Design review of a minibinder against a bacterial DNA-binding protein

A phenylalanine on the face of a helix stood out in this site, a large nonpolar side chain on a surface rich in lysine and arginine. The target was a bacterial DNA-binding protein, or possibly one domain of it, and the binder was an 84-residue minibinder. All structures and binding effects described here came from computation, not measurement.

Target sequence: MNELEEKKRKIILRWLQKEESDLKVAKHKLELPEPPTDAICFHCQQAVEKYLKAFLTFKDVRVKKIHDLEVLLNTCLEKDKEFEIIDRDKISSLSHYAVEIGYPDEFYIPSVEEAEDSFQIALKMKDFIFKKLGIKEDEVK

Starting binder sequence: SREIRREIARLIRRLEVSADLIEGEIQSLDDDDDEDYDEYFGKDDDDDEAANADYRRRKEILIAYMERYERLLARLIEALERRR

In the starting model, the binder's first helix laid Leu21 against that phenylalanine, target Phe42, while binder Ser28 and Asp32 hydrogen-bonded to target His67. The second helix set Tyr37, Tyr40 and Phe41 against the target's N-terminal helix and its loop around Arg62. The third helix reached the target loop around Ile101. Each mutant was built on, and compared with, the best design so far, called the template. Mutations always refer to the binder.

Mutant 1. The Arg14Gln mutant was predicted to bind the target less avidly than the template. Binder Arg14, in the first helix, had formed a salt bridge with target Asp38, whereas the neutral glutamine found no lasting partner. Losing that charge pair was the likely cost, and arginine stayed.

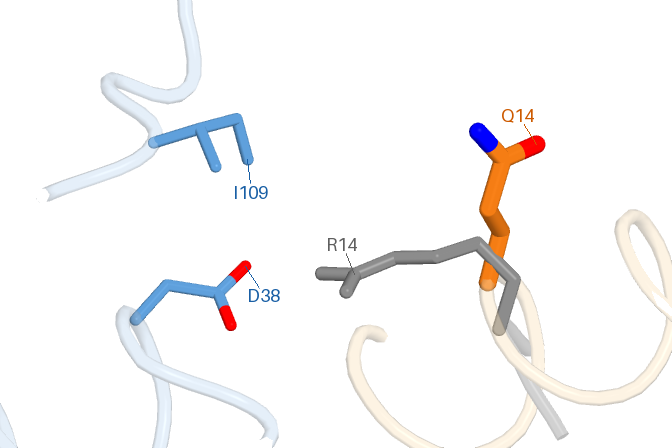
Arg14Gln near target Asp38 and Ile109, with the old side chain in gray, the new one in orange and target residues in blue. These views use one predicted model apiece and draw its polar contacts as dashes; the text counts only contacts that most of the models share.

Mutant 2. Glu25Asp + Tyr40Leu + Asp47Gln was computed to be an affinity-reducing change and was dropped. Binder Tyr40 had rested on target Leu4 and Lys8 and hydrogen-bonded to Asp60, while binder Glu25 only grazed target Phe42 and loop residue Asp47 had no regular partner. The mutant could not be placed reliably on the target, so no new contacts could explain the result.

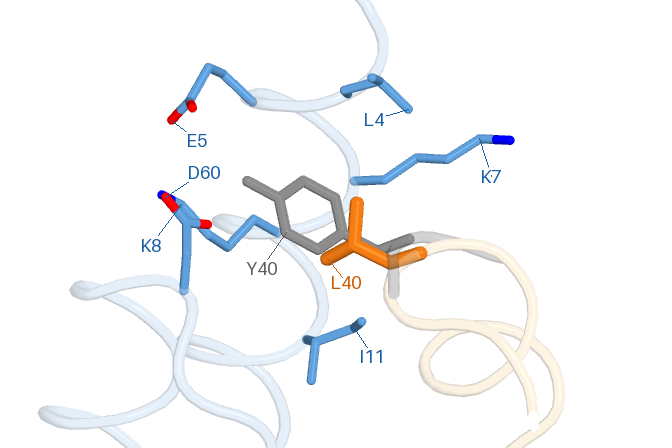
Tyr40Leu among target Leu4, Lys7, Lys8, Ile11 and Asp60.

Mutant 3. The Asp33Gln + Tyr37Phe variant was expected to bind about as tightly as the template, which was retained. Position 33, ending the first helix, remained peripheral. Without its hydroxyl, residue 37 lost hydrogen bonds to the backbone of target Val63 and Lys64, and it left Ile11 and Trp15 to lie against Arg62 and Lys64. The contacts did not show why this cost so little.

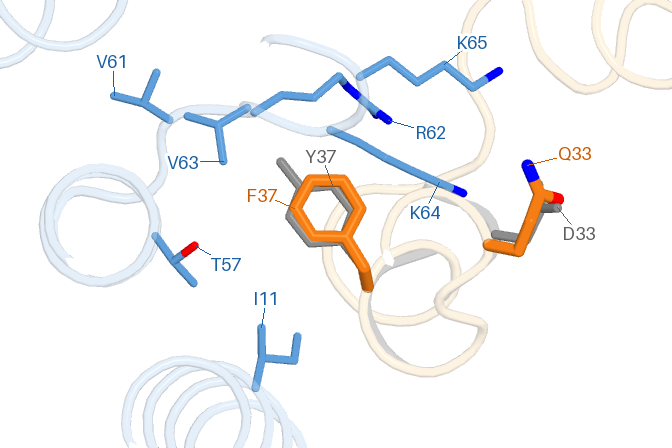
Tyr37Phe and Asp33Gln near target Ile11, Arg62, Val63, Lys64 and Lys65.

Mutant 4. In the presence of Leu21Ile + Asp54Arg, predicted binding was enhanced, and this became the template. Ile21 kept leucine's contacts with target Asp38, Ala39 and Phe42 but not Phe107, and position 54 in the third helix had no persistent contact before or after. A better fit of the branched isoleucine or the altered charge might have contributed, but neither mutation was tested alone.

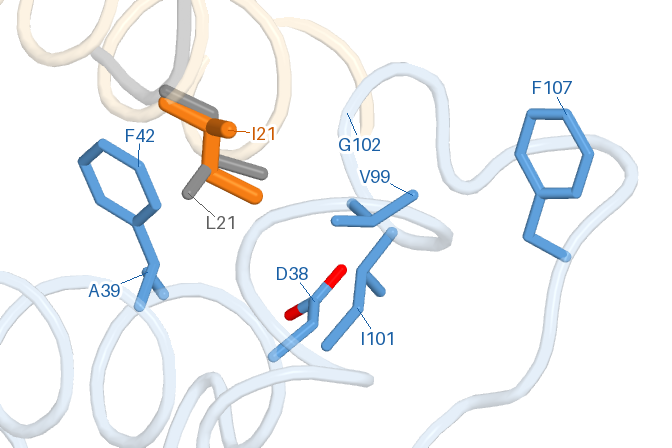
Leu21Ile beside target Asp38, Ala39, Phe42 and Phe107.

Mutant 5. For this binder, Lys43Ala was binding-neutral in the model and was not adopted. The lysine, in the loop after the second helix, had only brushed target Arg62, and alanine made no lasting contact. The lysine side chain apparently contributed little.

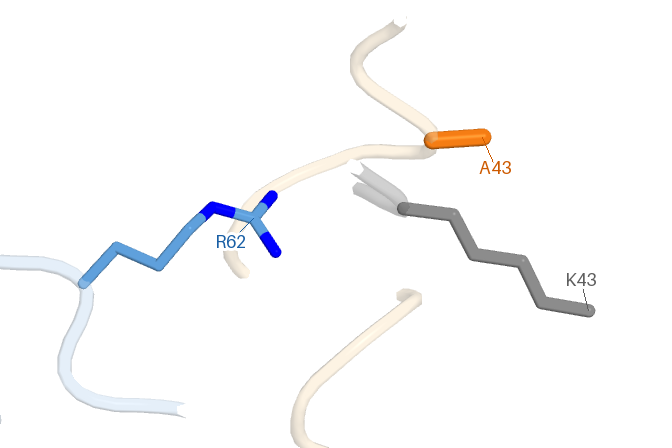
Lys43Ala near target Arg62.

Mutant 6. When Glu39Gln + Tyr40Asn + Tyr65Val was modeled, the complex was destabilized, and the template stood. Gln39 gave up the salt bridge to target Lys7. Asn40 touched target Lys7 and Ile11 but lost tyrosine's reach to Leu4, Lys8 and Asp60. In the third helix, Val65 gained contact with target Pro104. The second-helix losses plausibly outweighed that gain, though their shares could not be separated.

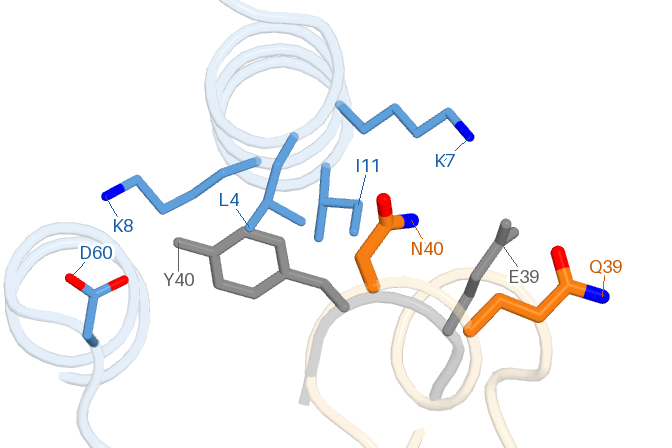
Tyr40Asn and Glu39Gln with target Leu4, Lys7, Lys8, Ile11 and Asp60.

Mutant 7. The Ser28Ile + Phe41Trp mutant was predicted to bind less avidly than the template and was set aside. Ile28 lay against target Phe42 and Gln46 but had no hydroxyl to bond with His67. The bulkier Trp41 stayed on target Asp60, Val61 and Arg62, yet lost Thr57 and a backbone hydrogen bond to Arg62. Other backbone bonds to this target loop also disappeared, suggesting a poorer fit along it.

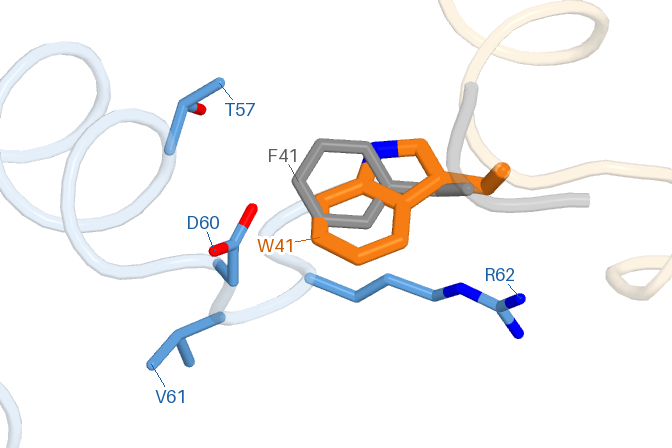
Phe41Trp beside target Thr57, Asp60, Val61 and Arg62.

Mutant 8. In the modeled complex, Glu25Leu was a strongly affinity-enhancing change, and it was carried forward. Both side chains lay against target Phe42 from the first helix, but leucine could cover the aromatic ring without the penalty of burying a charge, which probably explained the gain. The binder also shifted, and its Asp44 formed salt bridges with target Arg62 and Lys65, while its Ile21 and Tyr37 shed some contacts.

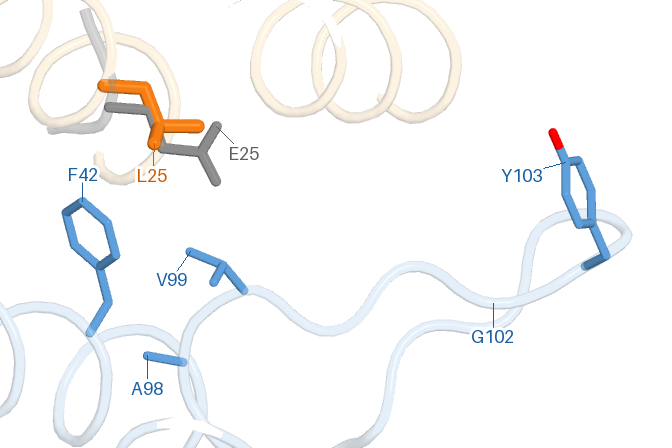
Glu25Leu with target Phe42, Ala98, Val99, Gly102 and Tyr103.

Mutant 9. Taken together, Leu11Arg + Glu23Gln were expected to bind the design less tightly to the target, so neither was kept. Neither first-helix position held a stable target contact in either form. The binder moved, however, and its Asp44 lost the salt bridges to target Arg62 and Lys65. The effect seemed indirect, with no clear cause in the contacts.

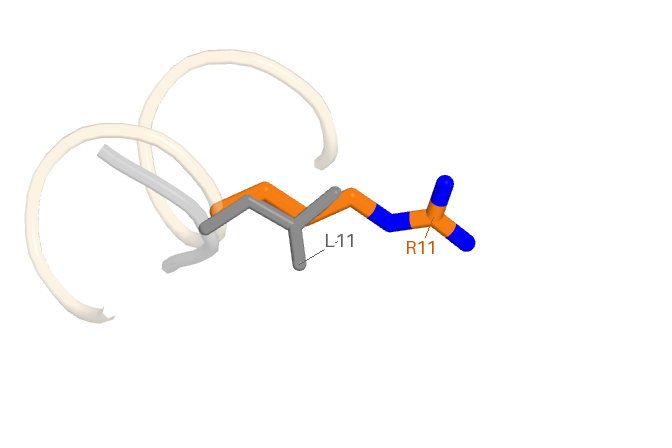
Leu11Arg, with no target residue near enough to be drawn.

Mutant 10. With Asp32Trp + Tyr40Gln present, computed binding was greatly diminished, and the pair was discarded. Trp32 still hydrogen-bonded to target His67 and touched Lys65, but it removed a negative charge beside that basic loop. Gln40 lay on target Lys8 and Ile11 without tyrosine's contact with Leu4 or bond to Asp60. The missing carboxylate, the missing tyrosine ring or both could have been responsible.

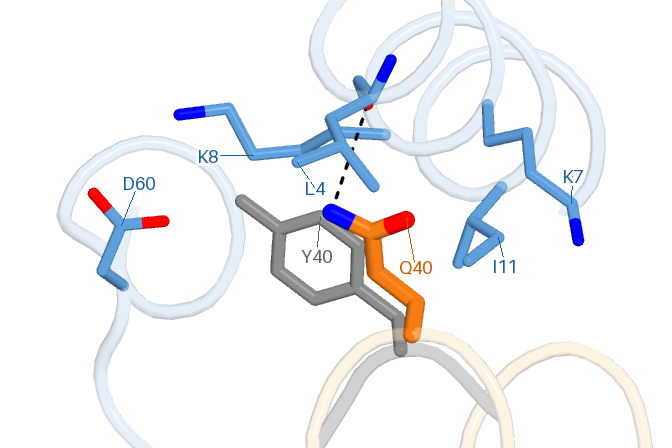
Tyr40Gln among target Leu4, Lys7, Lys8, Ile11 and Asp60.

Mutant 11. Lys59Ile + Ile61Ala was predicted to hinder binding, leaving the template unchanged. Both lay in the third helix, where position 59 had no settled target partner in either form. Ile61 had nestled against target Val99 and Ile101, whereas alanine merely skimmed Phe107. Lost hydrophobic packing was the simplest interpretation.

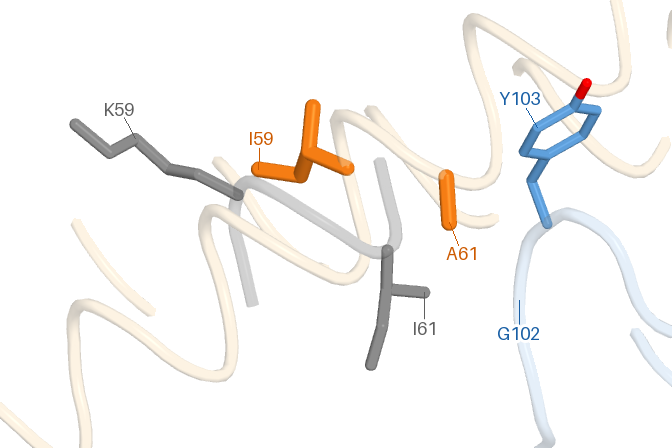
Ile61Ala and Lys59Ile near target Gly102 and Tyr103, with the old binder overlaid on the new pose.

Mutant 12. When Lys43Gln + Ala64Glu + Tyr69Phe was modeled, the complex was stabilized, and all three entered the template. Gln43 kept the backbone hydrogen bond to target Arg62 and now also packed against that residue. Glu64 and Phe69, in the third helix, made no sustained contact. Elsewhere, binder Leu25 reached target Val99 and binder Asp38 paired with target Arg62, although some other contacts lapsed. No single mutation could be credited.

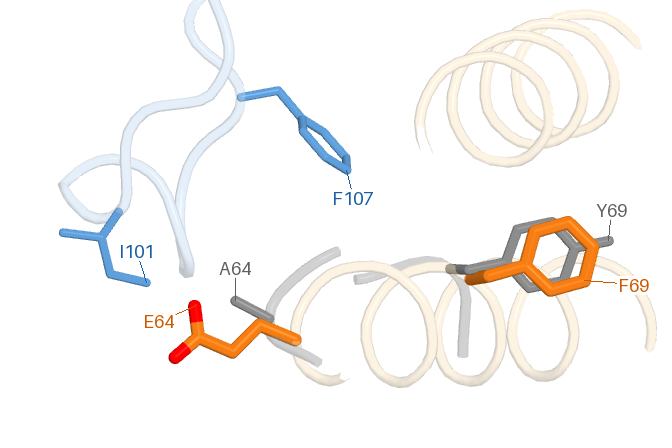
Ala64Glu and Tyr69Phe near target Ile101 and Phe107.

Mutant 13. The Val17Ala + Asp44Asn mutant was expected to bind more avidly than the template and replaced it. Val17 had pressed on target Ala39, while alanine only lightly met Pro36, Asp38 and Ala39. Loop position 44 by now just grazed target Arg62, as did its replacement. Binder Ile21 regained target Asp38 and Ala39, so the smaller residue 17 may have let the first helix settle closer, though binder Leu25 left target Val99.

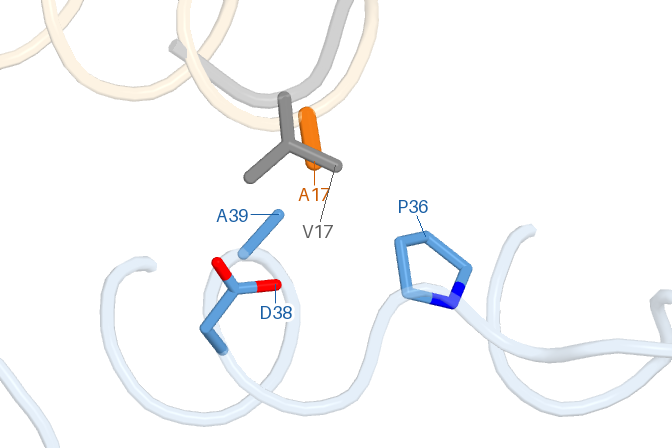
Val17Ala facing target Pro36, Asp38 and Ala39.

Mutant 14. Glu39Phe + Arg71Asn was computed to be an affinity-neutral change and was not taken up. Phe39 replaced the salt bridge to target Lys7 with packing against the same lysine, perhaps an even trade. Third-helix Arg71 had scarcely reached target Pro104, so asparagine had little to lose.

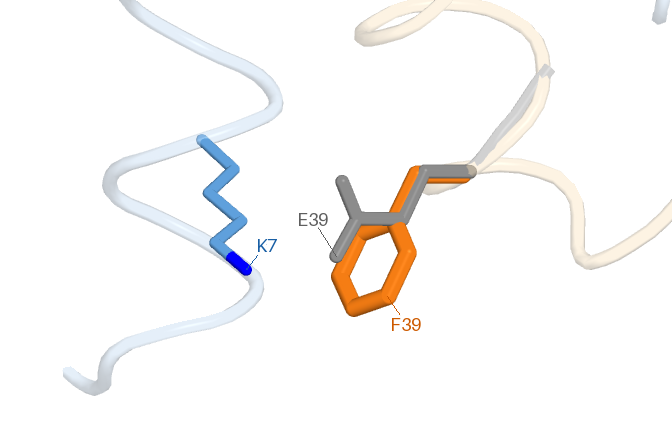
Glu39Phe beside target Lys7.

Mutant 15. The Ala51Arg + Ile61Val variant was predicted to bind less tightly than the template and was dropped. In the third helix, the small Ala51 had fitted against target Lys64 and Lys65, while arginine reached instead to Ile66 and hydrogen-bonded to Thr75. Val61 kept only a faint touch on target Val99 and lost Ile101. A long cation near lysines and a shortened hydrophobic side chain were both plausible liabilities.

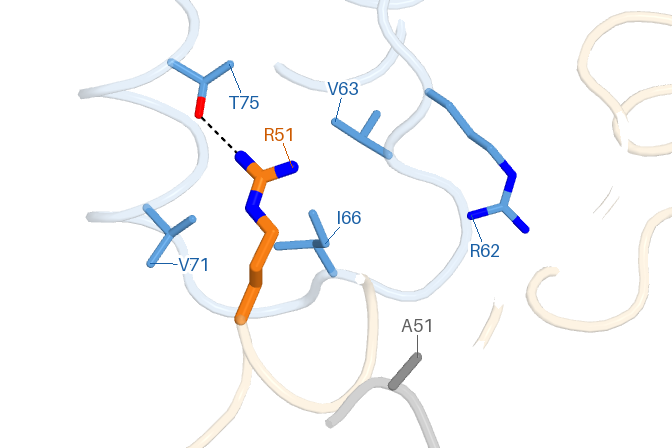
Ala51Arg near target Arg62, Val63, Ile66, Val71 and Thr75, with the old binder overlaid on the new pose.

Mutant 16. In the presence of Asp32Leu + Arg71Lys, modeled binding was sharply diminished, and the template was kept. Leu32 lay against target Lys64 and Lys65 but could neither complement their charge nor hydrogen-bond to His67 through its side chain. Binder Ser28 lost its bond to that histidine as well. Position 71 stayed marginal, making the loss of Asp32 the likelier cause.

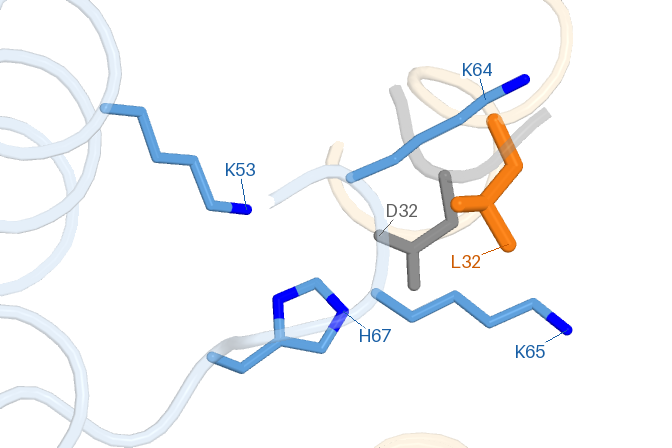
Asp32Leu with target Lys53, Lys64, Lys65 and His67.

Mutant 17. For this binder, Phe41Ile hindered predicted binding and was not kept. The phenylalanine had spanned target Asp60, Val61 and Arg62, whereas isoleucine reached only Arg62, and nearby binder Gln43 lost its backbone bond to that arginine. A flat ring apparently covered this loop better than a shorter, branched chain.

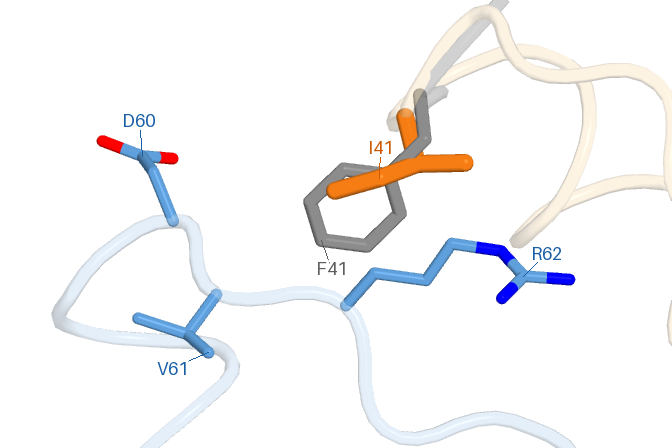
Phe41Ile beside target Asp60, Val61 and Arg62.

The best design overall was mutant 13, which carried Val17Ala + Leu21Ile + Glu25Leu + Lys43Gln + Asp44Asn + Asp54Arg + Ala64Glu + Tyr69Phe. It was predicted to bind far better than the starting design, and its interface was modeled with confidence. In that model, binder Arg54 had come to hydrogen-bond to the backbone of target Lys64, and binder Glu64 touched target Ile101.

Final binder sequence: SREIRREIARLIRRLEASADIIEGLIQSLDDDDDEDYDEYFGQNDDDDEAANARYRRRKEILIEYMERFERLLARLIEALERRR

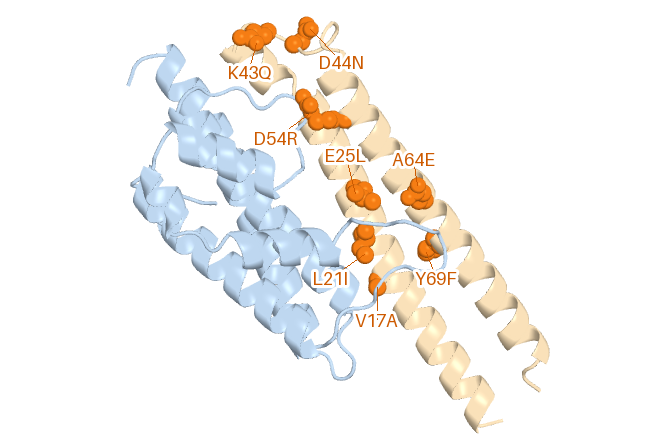
The final complex, with the target in pale blue, the binder in pale orange and side chains that differ from the start as orange spheres.

The predictions favored a binder that covered the target's nonpolar patch with aliphatic side chains. Leucine at binder position 25, against target Phe42, had the clearest support, since it gave a large gain on its own. Isoleucine at 21 and a small alanine at 17 were favored too, each in company with another mutation. Binder position 61 appeared to need a full isoleucine against target Val99 and Ile101, as both mutants that shortened it fared worse.

Around that patch, the predictions favored complementary charges and hydrogen bonds: binder Arg14 opposite target Asp38, and binder Ser28 and Asp32 at target His67. Both of the steepest declines involved replacing Asp32 with a hydrophobic residue, although neither isolated it. On the binder's second helix, Phe41 suited the target loop from Asp60 to Arg62, and every mutant lacking Tyr40 fell behind, always with other mutations present. Phenylalanine was tolerated at binder positions 37 and 39. The changes to avoid were a charge against target Phe42, loss of the binder's charge at 14 or 32, smaller nonaromatic residues at 40 or 41, a shorter side chain at 61 and, more tentatively, added bulk at 28, 41 or 51.